# Substitutions in an antibody against an Acinetobacter Knr4/Smi1-like protein

The target, a Knr4/Smi1-like domain-containing protein from Acinetobacter: MDVINKIKSKLQKQNVSLNTPATWQEILAFEYKYQVKLSPILRTYFLEFNGIANRDMDDNYFTFLSLADFQLFESISSYYDKDKHLYPNCFVFSDYLVWCWGYVVQLDQLGLDGVVYHVGGSSKRKIADSFTAFLQQYLIDSNELL

The starting antibody Fv: VH: QVQLQQSGADLVRPGASVKLSCTASGFTFTNYRIHWVKQRPEQGLEWIGRILFNSGVTKYAPKFQDKATLTADTSSNTAYLQLSSLTSEDTAVYYCGRDVLIDSWGQGTTLTVSS VL: DIVMTQSQKLMSTSVGDRVSITCKASQIVHIMVAWYQQKPGQSPKPLIYLASNRHTGVPDRFTGSGSGTDFTLTINNVQSDDLADYFCLQEVLRYATFGAGTKLELK

Here is the predicted structure of the unmutated complex.
């Protein structure tokens, strides 16, 4: 909750435009389509922030994706075809400098705060124990996100 | 074609401040980043910091946090590097550079700090 | 801070040789590396971006390779015009940093 407000403030200071917030109906439709439950922090992320508009980047080259662009990694781009089966139930929420690499969060049916993986390298790599932890590291420009 | 035109050579006394300029032309994006780089005679390149041209958001190398101030004037497409409390260690060529991984360089401005 | 190490400060070569200049990052930088050529009295000239992509107008005898922490600039069939200082740069997240440079000279 507080971390989402801090991210919004950080991005507003950079003159970065945010997407229109998602609706509860869109959240429920997403959860039904993929048979998952979003964690409280992910629901807040989409309902209040919903990523950066126009595929723009922040001053560190991160994008943040809207619910509409929040897609199952297995179903995306052939760029990572040999490795994407290693990331079941993972959804793309961010990329760095126009897909130099990306970040996925693991979803489940319980709404747990899912593990975040770095994708676009040669192997599966855990980057944070939760989406909350990822966002906290993002706020301090942590090298742990590399 | 992007061009970066820097201000001319400057000679200043120790303890003074100086403001160097870098004027950009030949591009239509409004949110470019401008880097500043220091090179002392027969030394390597040192990254000072960078500024997002339209928003004014800056990042500095720790070494330059208290030495350098970066600003930008979008109406003139000009970025500025201000150096304070000048010493002989500030004698160098200062370059501005454009965008991700500095894909374009200005011609450099020679600054001489002499008592 | 991410340190970029160019272990060879000076390299001696002959025209026609193949030369490899290395750069090692103290932390993973993926492909966020560039290479520059600098001759005396001149601004640095961009050669390579994103580890392996040549800038427009750069001869194809210059090739960049590597990802993660280990990067190489290779100059095939060295010409006298290639005698210069060569620098790597990384730019991820918080700061950009240069390597200390490698000077390429004739034997």
């Amino acid at each position: 909750m507080d971390v989402i407000n801090k991210i919004k403030s950080k991005l507003q200071k950079q003159n970065v435009s945010l997407n229109t917030p998602a609706t509860w109906q869109e959240i429920l439709a997403f959860e039904y389509k993929y048979q998952v439950k979003l964690s409280p922090i992910l629901r807040t992320y989409f309902l209040e922030f919903n990523g950066i508009a126009n595929r723009d980047m922040d001053d560190n080259y991160f994008t943040f994706l809207s619910l509409a662009d929040f897609q199952l990694f297995e179903s995306i781009s052939s760029y990572y075809d040999k490795d994407k089966h290693l990331y079941p139930n993972c959804f793309v929420f961010s990329d760095y400098l126009v897909w130099c690499w990306g970040y996925v969060v693991q979803l489940d049916q319980l709404g747990l705060d899912g593990v975040v993986y770095h994708v676009g390298g040669s192997s599966k790599r855990k980057i944070a124990d939760s989406f909350t932890a990822f966002l906290q590291q993002y706020l301090i420009d942590s090298n742990e996100l590399l | 074609q992007v061009q970066l035109q820097q201000s001319g050579a400057d000679l200043v006394r120790p303890g003074a401040s100086v403001k160097l300029s870098c004027t950009a032309s030949g591009f239509t994006f409004t949110n470019y980043r401008i880097h500043w780089v220091k090179q002392r005679p027969e030394q390597g390149l040192e990254w000072i910091g960078r500024i997002l041209f339209n928003s004014g958001v800056t990042k500095y190398a720790p070494k330059f946090q208290d030495k350098a101030t970066l600003t930008a004037d979008t109406s003139s497409n000009t970025a500025y590097l201000q150096l304070s409390s000048l010493t002989s260690e500030d004698t160098a060529v200062y370059y501005c550079g454009r965008d991700v991984l500095i894909d374009s360089w200005g011609q450099g401005t020679t600054l001489t700090v002499s008592s | 801070d991410i340190v970029m190490t160019q272990s060879q400060k000076l390299m001696s070569t002959s025209v026609g040789d193949r030369v490899s200049i290395t750069c090692k990052a103290s932390q993973i930088v993926h492909i966020m590396v560039a290479w520059y050529q600098q001759k005396p009295g001149q601004s640095p000239k961009p050669l390579i971006y994103l580890a392996s992509n040549r800038h427009t107008g750069v001869p194809d005898r210059f090739t960049g390779s590597g990802s993660g922490t280990d990067f190489t600039l290779t100059i095939n069939n060295v010409q006298s015009d290639d005698l210069a200082d060569y620098f790597c740069l990384q730019e991820v997240l918080r700061y950009a940093t240069f390597g200390a440079g490698t000077k390429l000279e004739l034997k």

The site included target Q14 and N15, an acidic loop around D59, a hydrophobic patch (Y61, F62, Y96, L97, W101), and the C-terminal stretch from D141 to L146. The heavy chain mainly covered the first two regions, and the light chain the others. Numbering is sequential along each chain.

All structures and binding effects were computed, not measured. Each mutant was built from, and compared with, the best design so far: the incumbent.

## CDR-L3 and the acidic loop

Heavy-chain D103E with light-chain E91D scored about level with the starting design, which remained the incumbent. Heavy-chain position 103 made no steady contact either way. The shorter light-chain D91 lost its hydrogen bond and packing with target Y61, though new contacts elsewhere, including light-chain V92 against target W101, may have compensated.

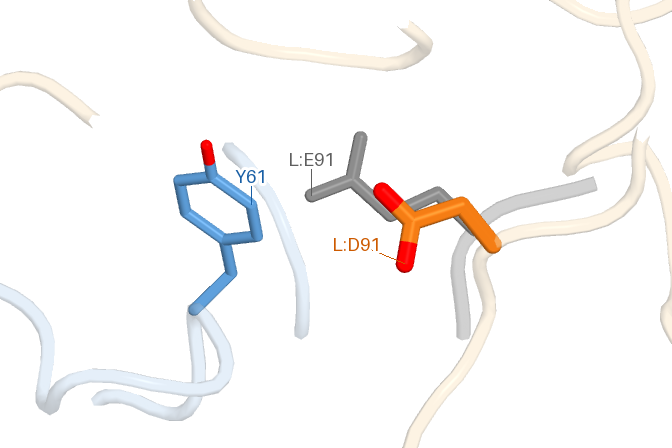
Light-chain E91D beside target Y61, with the old side chain gray, the new one orange and target residues blue. Dashes in these pictures mark polar contacts in a single prediction; only those that persist from model to model count as bonds in the text.

Heavy-chain R50K with light-chain V92I was predicted to bind far more weakly. Heavy-chain R50 had gripped target D59 through a salt bridge and a hydrogen bond to its backbone, while light-chain V92 had rested on target L146. Lysine keeps the charge but lacks arginine's broad hydrogen-bonding head. The mutant could not be placed reliably, however, and neither substitution was isolated.

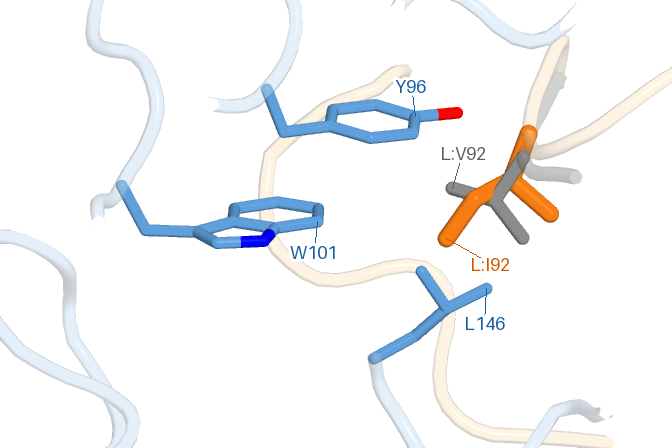
Light-chain V92I with target Y96, W101 and L146.

Heavy-chain R33I with light-chain Q27Y and L93Y also scored far below the incumbent, and its binding mode was uncertain. Heavy-chain R33 had hydrogen-bonded to target Y61 and the D59 backbone, which an isoleucine side chain cannot do. Light-chain Q27 had bonded to target N143, and light-chain L93 had nestled against target F62 and L146, where tyrosine might be too bulky.

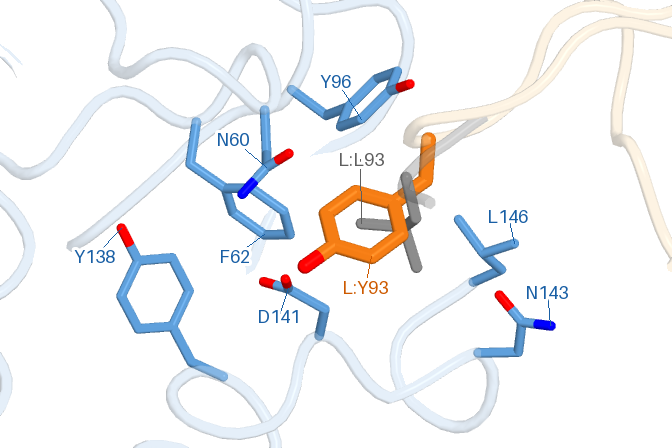
Light-chain L93Y among target residues including F62, Y96, N143 and L146.

## CDR-H2 and the hydrophobic patch

Heavy-chain N54S with K59R was expected to be a much stronger binder and became the incumbent. Heavy-chain position 54 only brushed target N15, before and after. Heavy-chain K59 had a hydrogen bond to target N60 and a salt bridge to D141; arginine formed salt bridges to both target D59 and D141, despite approaching the like-charged K10. Heavy-chain R50 meanwhile traded its salt bridge for a hydrogen bond to target N60. Spanning the carboxylates plausibly explains the gain, though the substitutions were not separated.

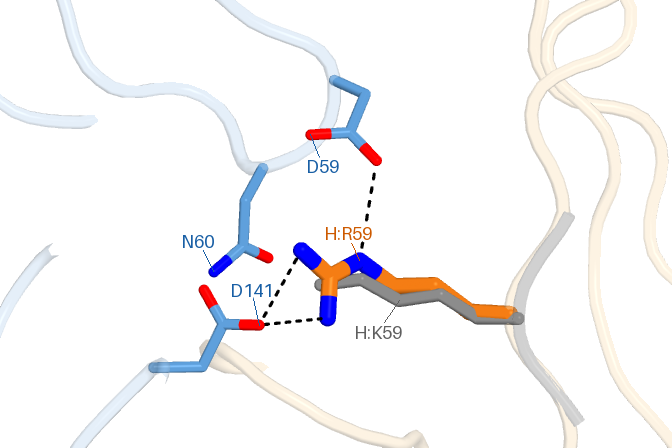
Heavy-chain K59R with target D59, N60 and D141.

Heavy-chain S55A with light-chain E91D and V92I was superior by the score, and all were carried forward. Heavy-chain A55 lay against target N15 as well as Q14. Light-chain D91 this time kept the hydrogen bond to target Y61. Light-chain I92 retained valine's packing on target Y96, W101 and L146 and added a backbone hydrogen bond to Y96, while heavy-chain R50 regained its salt bridge. Credit cannot be divided, but isoleucine's success here points to heavy-chain R50K as the earlier liability.

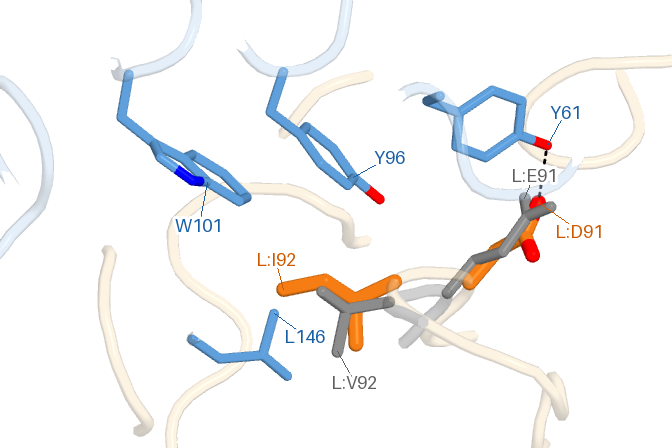
Light-chain V92I and E91D with target Y61, Y96, W101 and L146.

## Around target Y61 and the C-terminus

Heavy-chain N31Y with light-chain H30Y and D91W was a far poorer predicted binder, with no dependable pose. Heavy-chain N31 had been peripheral, but light-chain H30 had fitted against target W101, H118 and L146, hydrogen-bonding to H118 and S122. Light-chain D91 had bonded to target Y61. Larger rings may have crowded either spot.

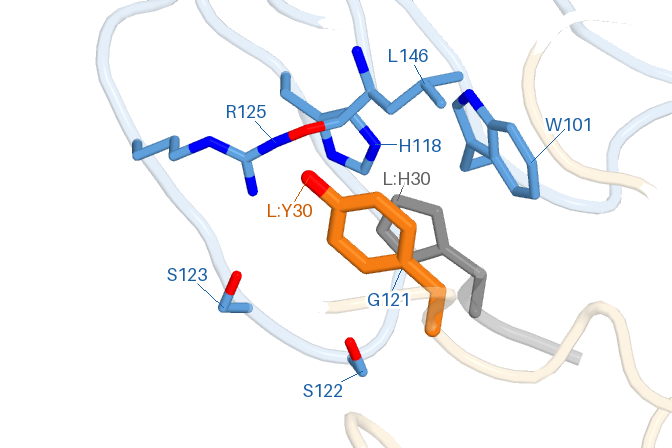
Light-chain H30Y, laid onto the incumbent's pose, near target W101, H118, S122 and L146.

Heavy-chain R33Y alone was predicted to bind much more weakly. The arginine had hydrogen-bonded to the backbone of target D58 and D59 and lain against D59 and Y61. No convincing complex emerged with tyrosine, suggesting that a ring and hydroxyl could not replace a flexible, positive donor beside this acidic loop.

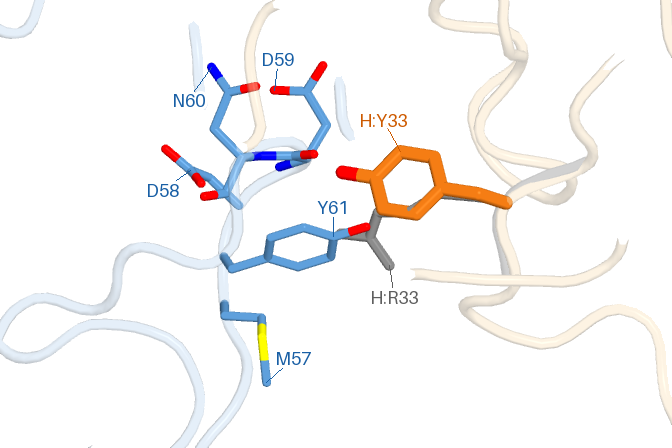
Heavy-chain R33Y, laid onto the incumbent's pose, beside target D58, D59 and Y61.

Light-chain D91S scored far below the incumbent and could not be docked with confidence. Aspartate's hydrogen bond to target Y61 is an incomplete explanation, since the first mutant lost that bond without penalty. The carboxylate itself may matter, as both aspartate and glutamate had been tolerated.

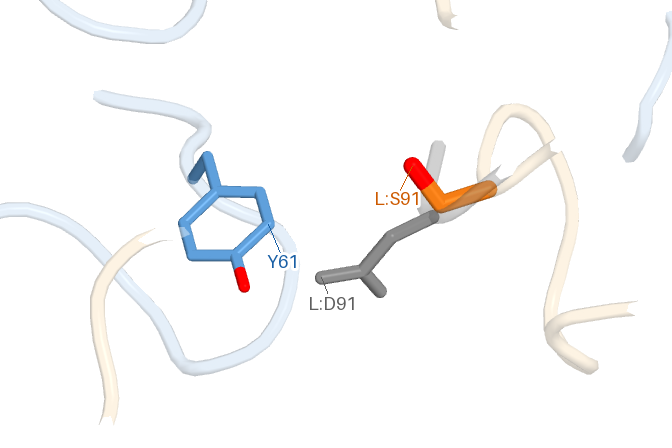
Light-chain D91S, laid onto the incumbent's pose, beside target Y61.

Light-chain I28L with R94L was expected to be a much weaker binder. Light-chain L28 only grazed target L146, where isoleucine had packed. Light-chain R94 had hydrogen-bonded to target N60, N143 and the D141 backbone; leucine kept only the packing against D141. Light-chain H30 also lost its bond to target H118. Both substitutions removed contacts, so either could have contributed.

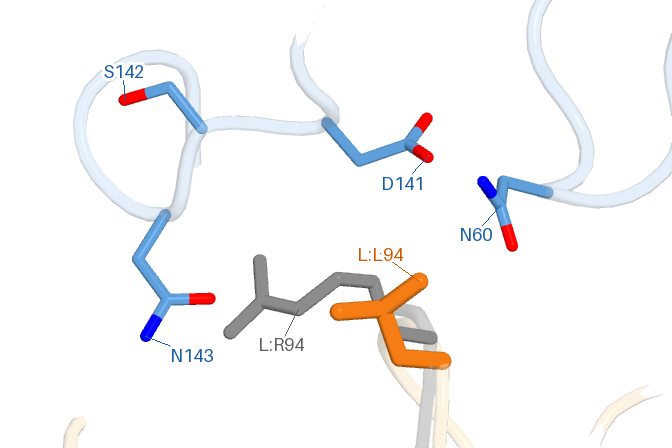
Light-chain R94L with target N60, D141, S142 and N143.

Heavy-chain R33L was far inferior by the score and left the pose unresolved. Leucine offers hydrophobic bulk but no side-chain donor for the backbone of target D58 and D59. Together with the isoleucine and tyrosine mutants, this suggested that packing could not replace arginine's charge and hydrogen bonding.

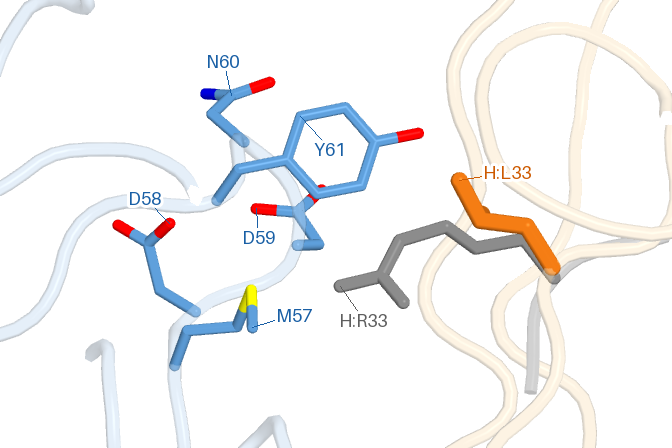
Heavy-chain R33L, laid onto the incumbent's pose, beside target D58, D59 and Y61.

## The rim of the site and the CDR3 loops

Heavy-chain S54R was predicted to bind more tightly and became the incumbent. Serine, like asparagine before it, had scarcely reached target N15. Arginine lay along N15, hydrogen-bonded to it through its own backbone, bonded to the target Q14 backbone and formed a salt bridge with target D56. Length and positive charge apparently put an underused position to work.

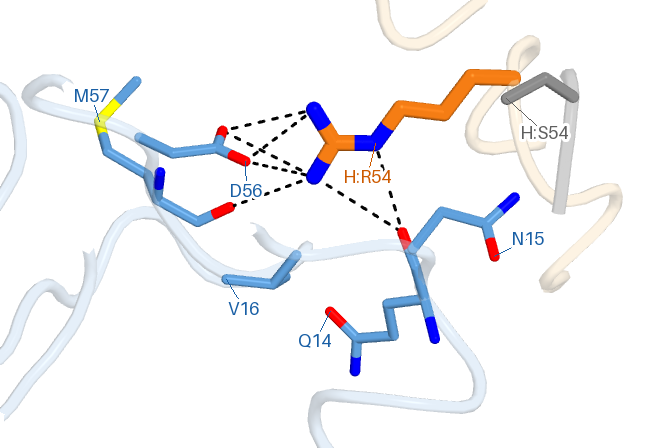
Heavy-chain S54R with target Q14, N15 and D56.

Light-chain L93V with R94P was a much poorer predicted binder. The shorter light-chain V93 still met target N60 and L146 but no longer reached F62 or N143. Proline, which has no hydrogen-bond donor, lost all the bonds light-chain R94 had made to target N60, D141 and N143. Light-chain Q27 and I28 lost their contacts too, suggesting a wider loosening.

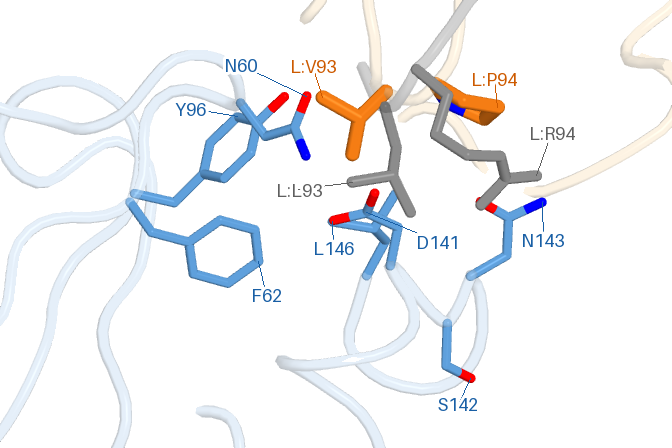
Light-chain L93V and R94P with target N60, F62, D141, N143 and L146.

Heavy-chain V57I with V100F scored far below the incumbent. Heavy-chain I57 added target K13 to valine's contact with Q14. Heavy-chain F100 kept target L97 but lost Y61, and light-chain I92 no longer packed against target Y96. The ring may have been too large for this patch, although it was not tested alone.

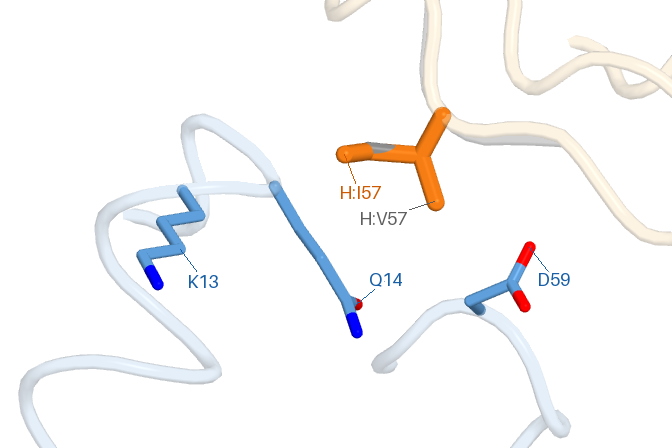
Heavy-chain V57I with target K13, Q14 and D59.

Heavy-chain D99W with light-chain I28V and D91E was predicted to bind far more weakly. Heavy-chain position 99 exchanged a glancing contact with target Y61 for one with M57, and light-chain V28 lost target L146. Light-chain E91 bonded to and packed against target Y61, as in the starting design, making the other substitutions likelier causes.

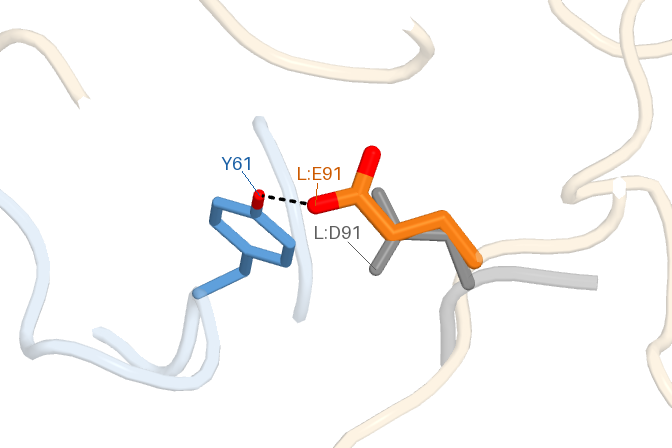
Light-chain D91E beside target Y61.

## CDR-H2 and CDR-L1

Heavy-chain R50A was expected to be a far weaker binder, and no trustworthy pose was found. Alanine could supply neither the salt bridge to target D59 nor the hydrogen bonds to its backbone and to N60. With the lysine mutant, this suggested a need for arginine's particular reach and geometry.

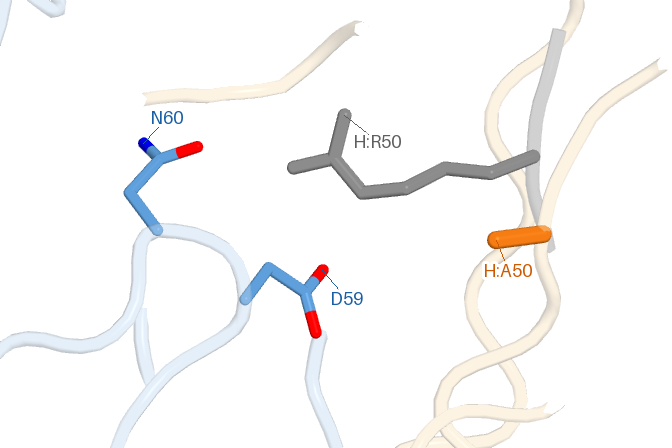
Heavy-chain R50A with target D59 and N60.

Light-chain I31V scored about the same as the incumbent and was not kept. Isoleucine had only skimmed target C100, so losing that contact apparently cost little.

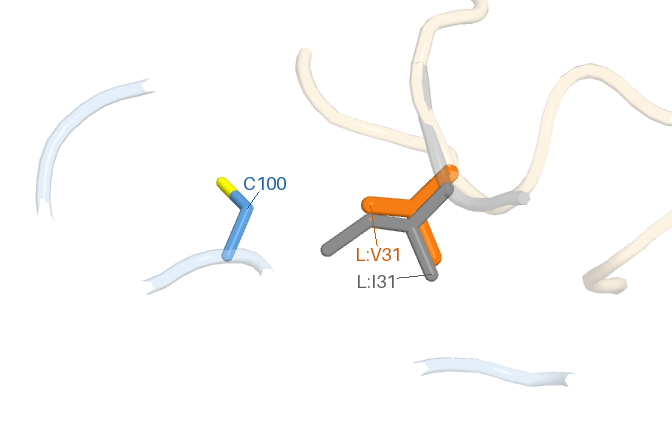
Light-chain I31V beside target C100.

Heavy-chain L52H was inferior by the score. Leucine had rested against target Q14, whereas histidine made no steady contact, and the neighboring heavy-chain R54 and A55 stopped packing on target N15. The flat, polar ring probably seated this loop less well.

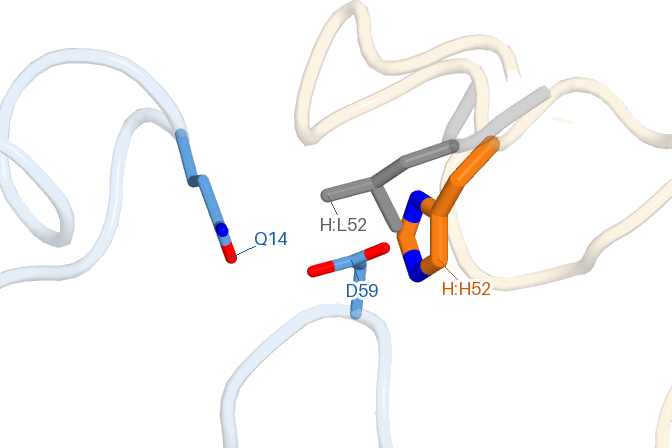
Heavy-chain L52H with target Q14 and D59.

## What the target wants from a binder

The best design carried heavy-chain N54R, S55A and K59R with light-chain E91D and V92I. It scored far above the starting design, with a confidently modelled interface.

Its sequence: VH: QVQLQQSGADLVRPGASVKLSCTASGFTFTNYRIHWVKQRPEQGLEWIGRILFRAGVTRYAPKFQDKATLTADTSSNTAYLQLSSLTSEDTAVYYCGRDVLIDSWGQGTTLTVSS VL: DIVMTQSQKLMSTSVGDRVSITCKASQIVHIMVAWYQQKPGQSPKPLIYLASNRHTGVPDRFTGSGSGTDFTLTINNVQSDDLADYFCLQDILRYATFGAGTKLELK

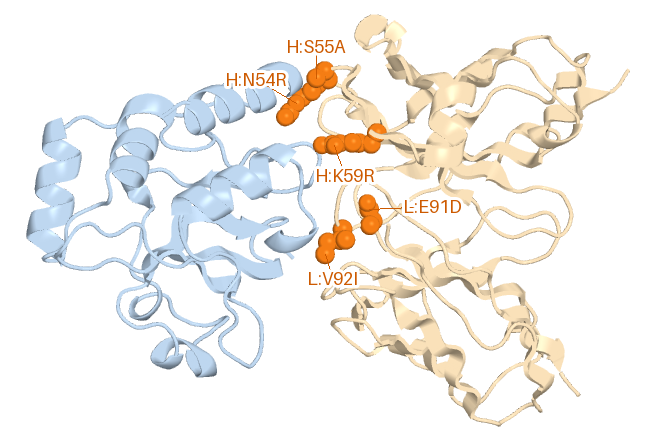
The final complex, with the target pale blue, the binder pale orange and side chains that differ from the start as orange spheres.

The predictions favored arginines facing the target's acidic residues: heavy-chain R33 and R50 at D59, R54 reaching D56, and R59 spanning D59 and D141. Light-chain R94 supplied hydrogen bonds around target D141 and N143, and light-chain position 91 favored a carboxylate beside target Y61.

For the hydrophobic patch and target L146, they favored medium-sized aliphatic side chains, namely heavy-chain V100 and light-chain I28, I92 and L93, alongside light-chain H30 and M32. Heavy-chain L52 and A55 suited the surface at target Q14 and N15.

The predictions argued most clearly against replacing heavy-chain R33 or R50 or light-chain D91 with an uncharged residue. Every mutant that introduced an aromatic ring also scored lower, as did those that altered light-chain I28 or R94, although most of these carried several substitutions at once.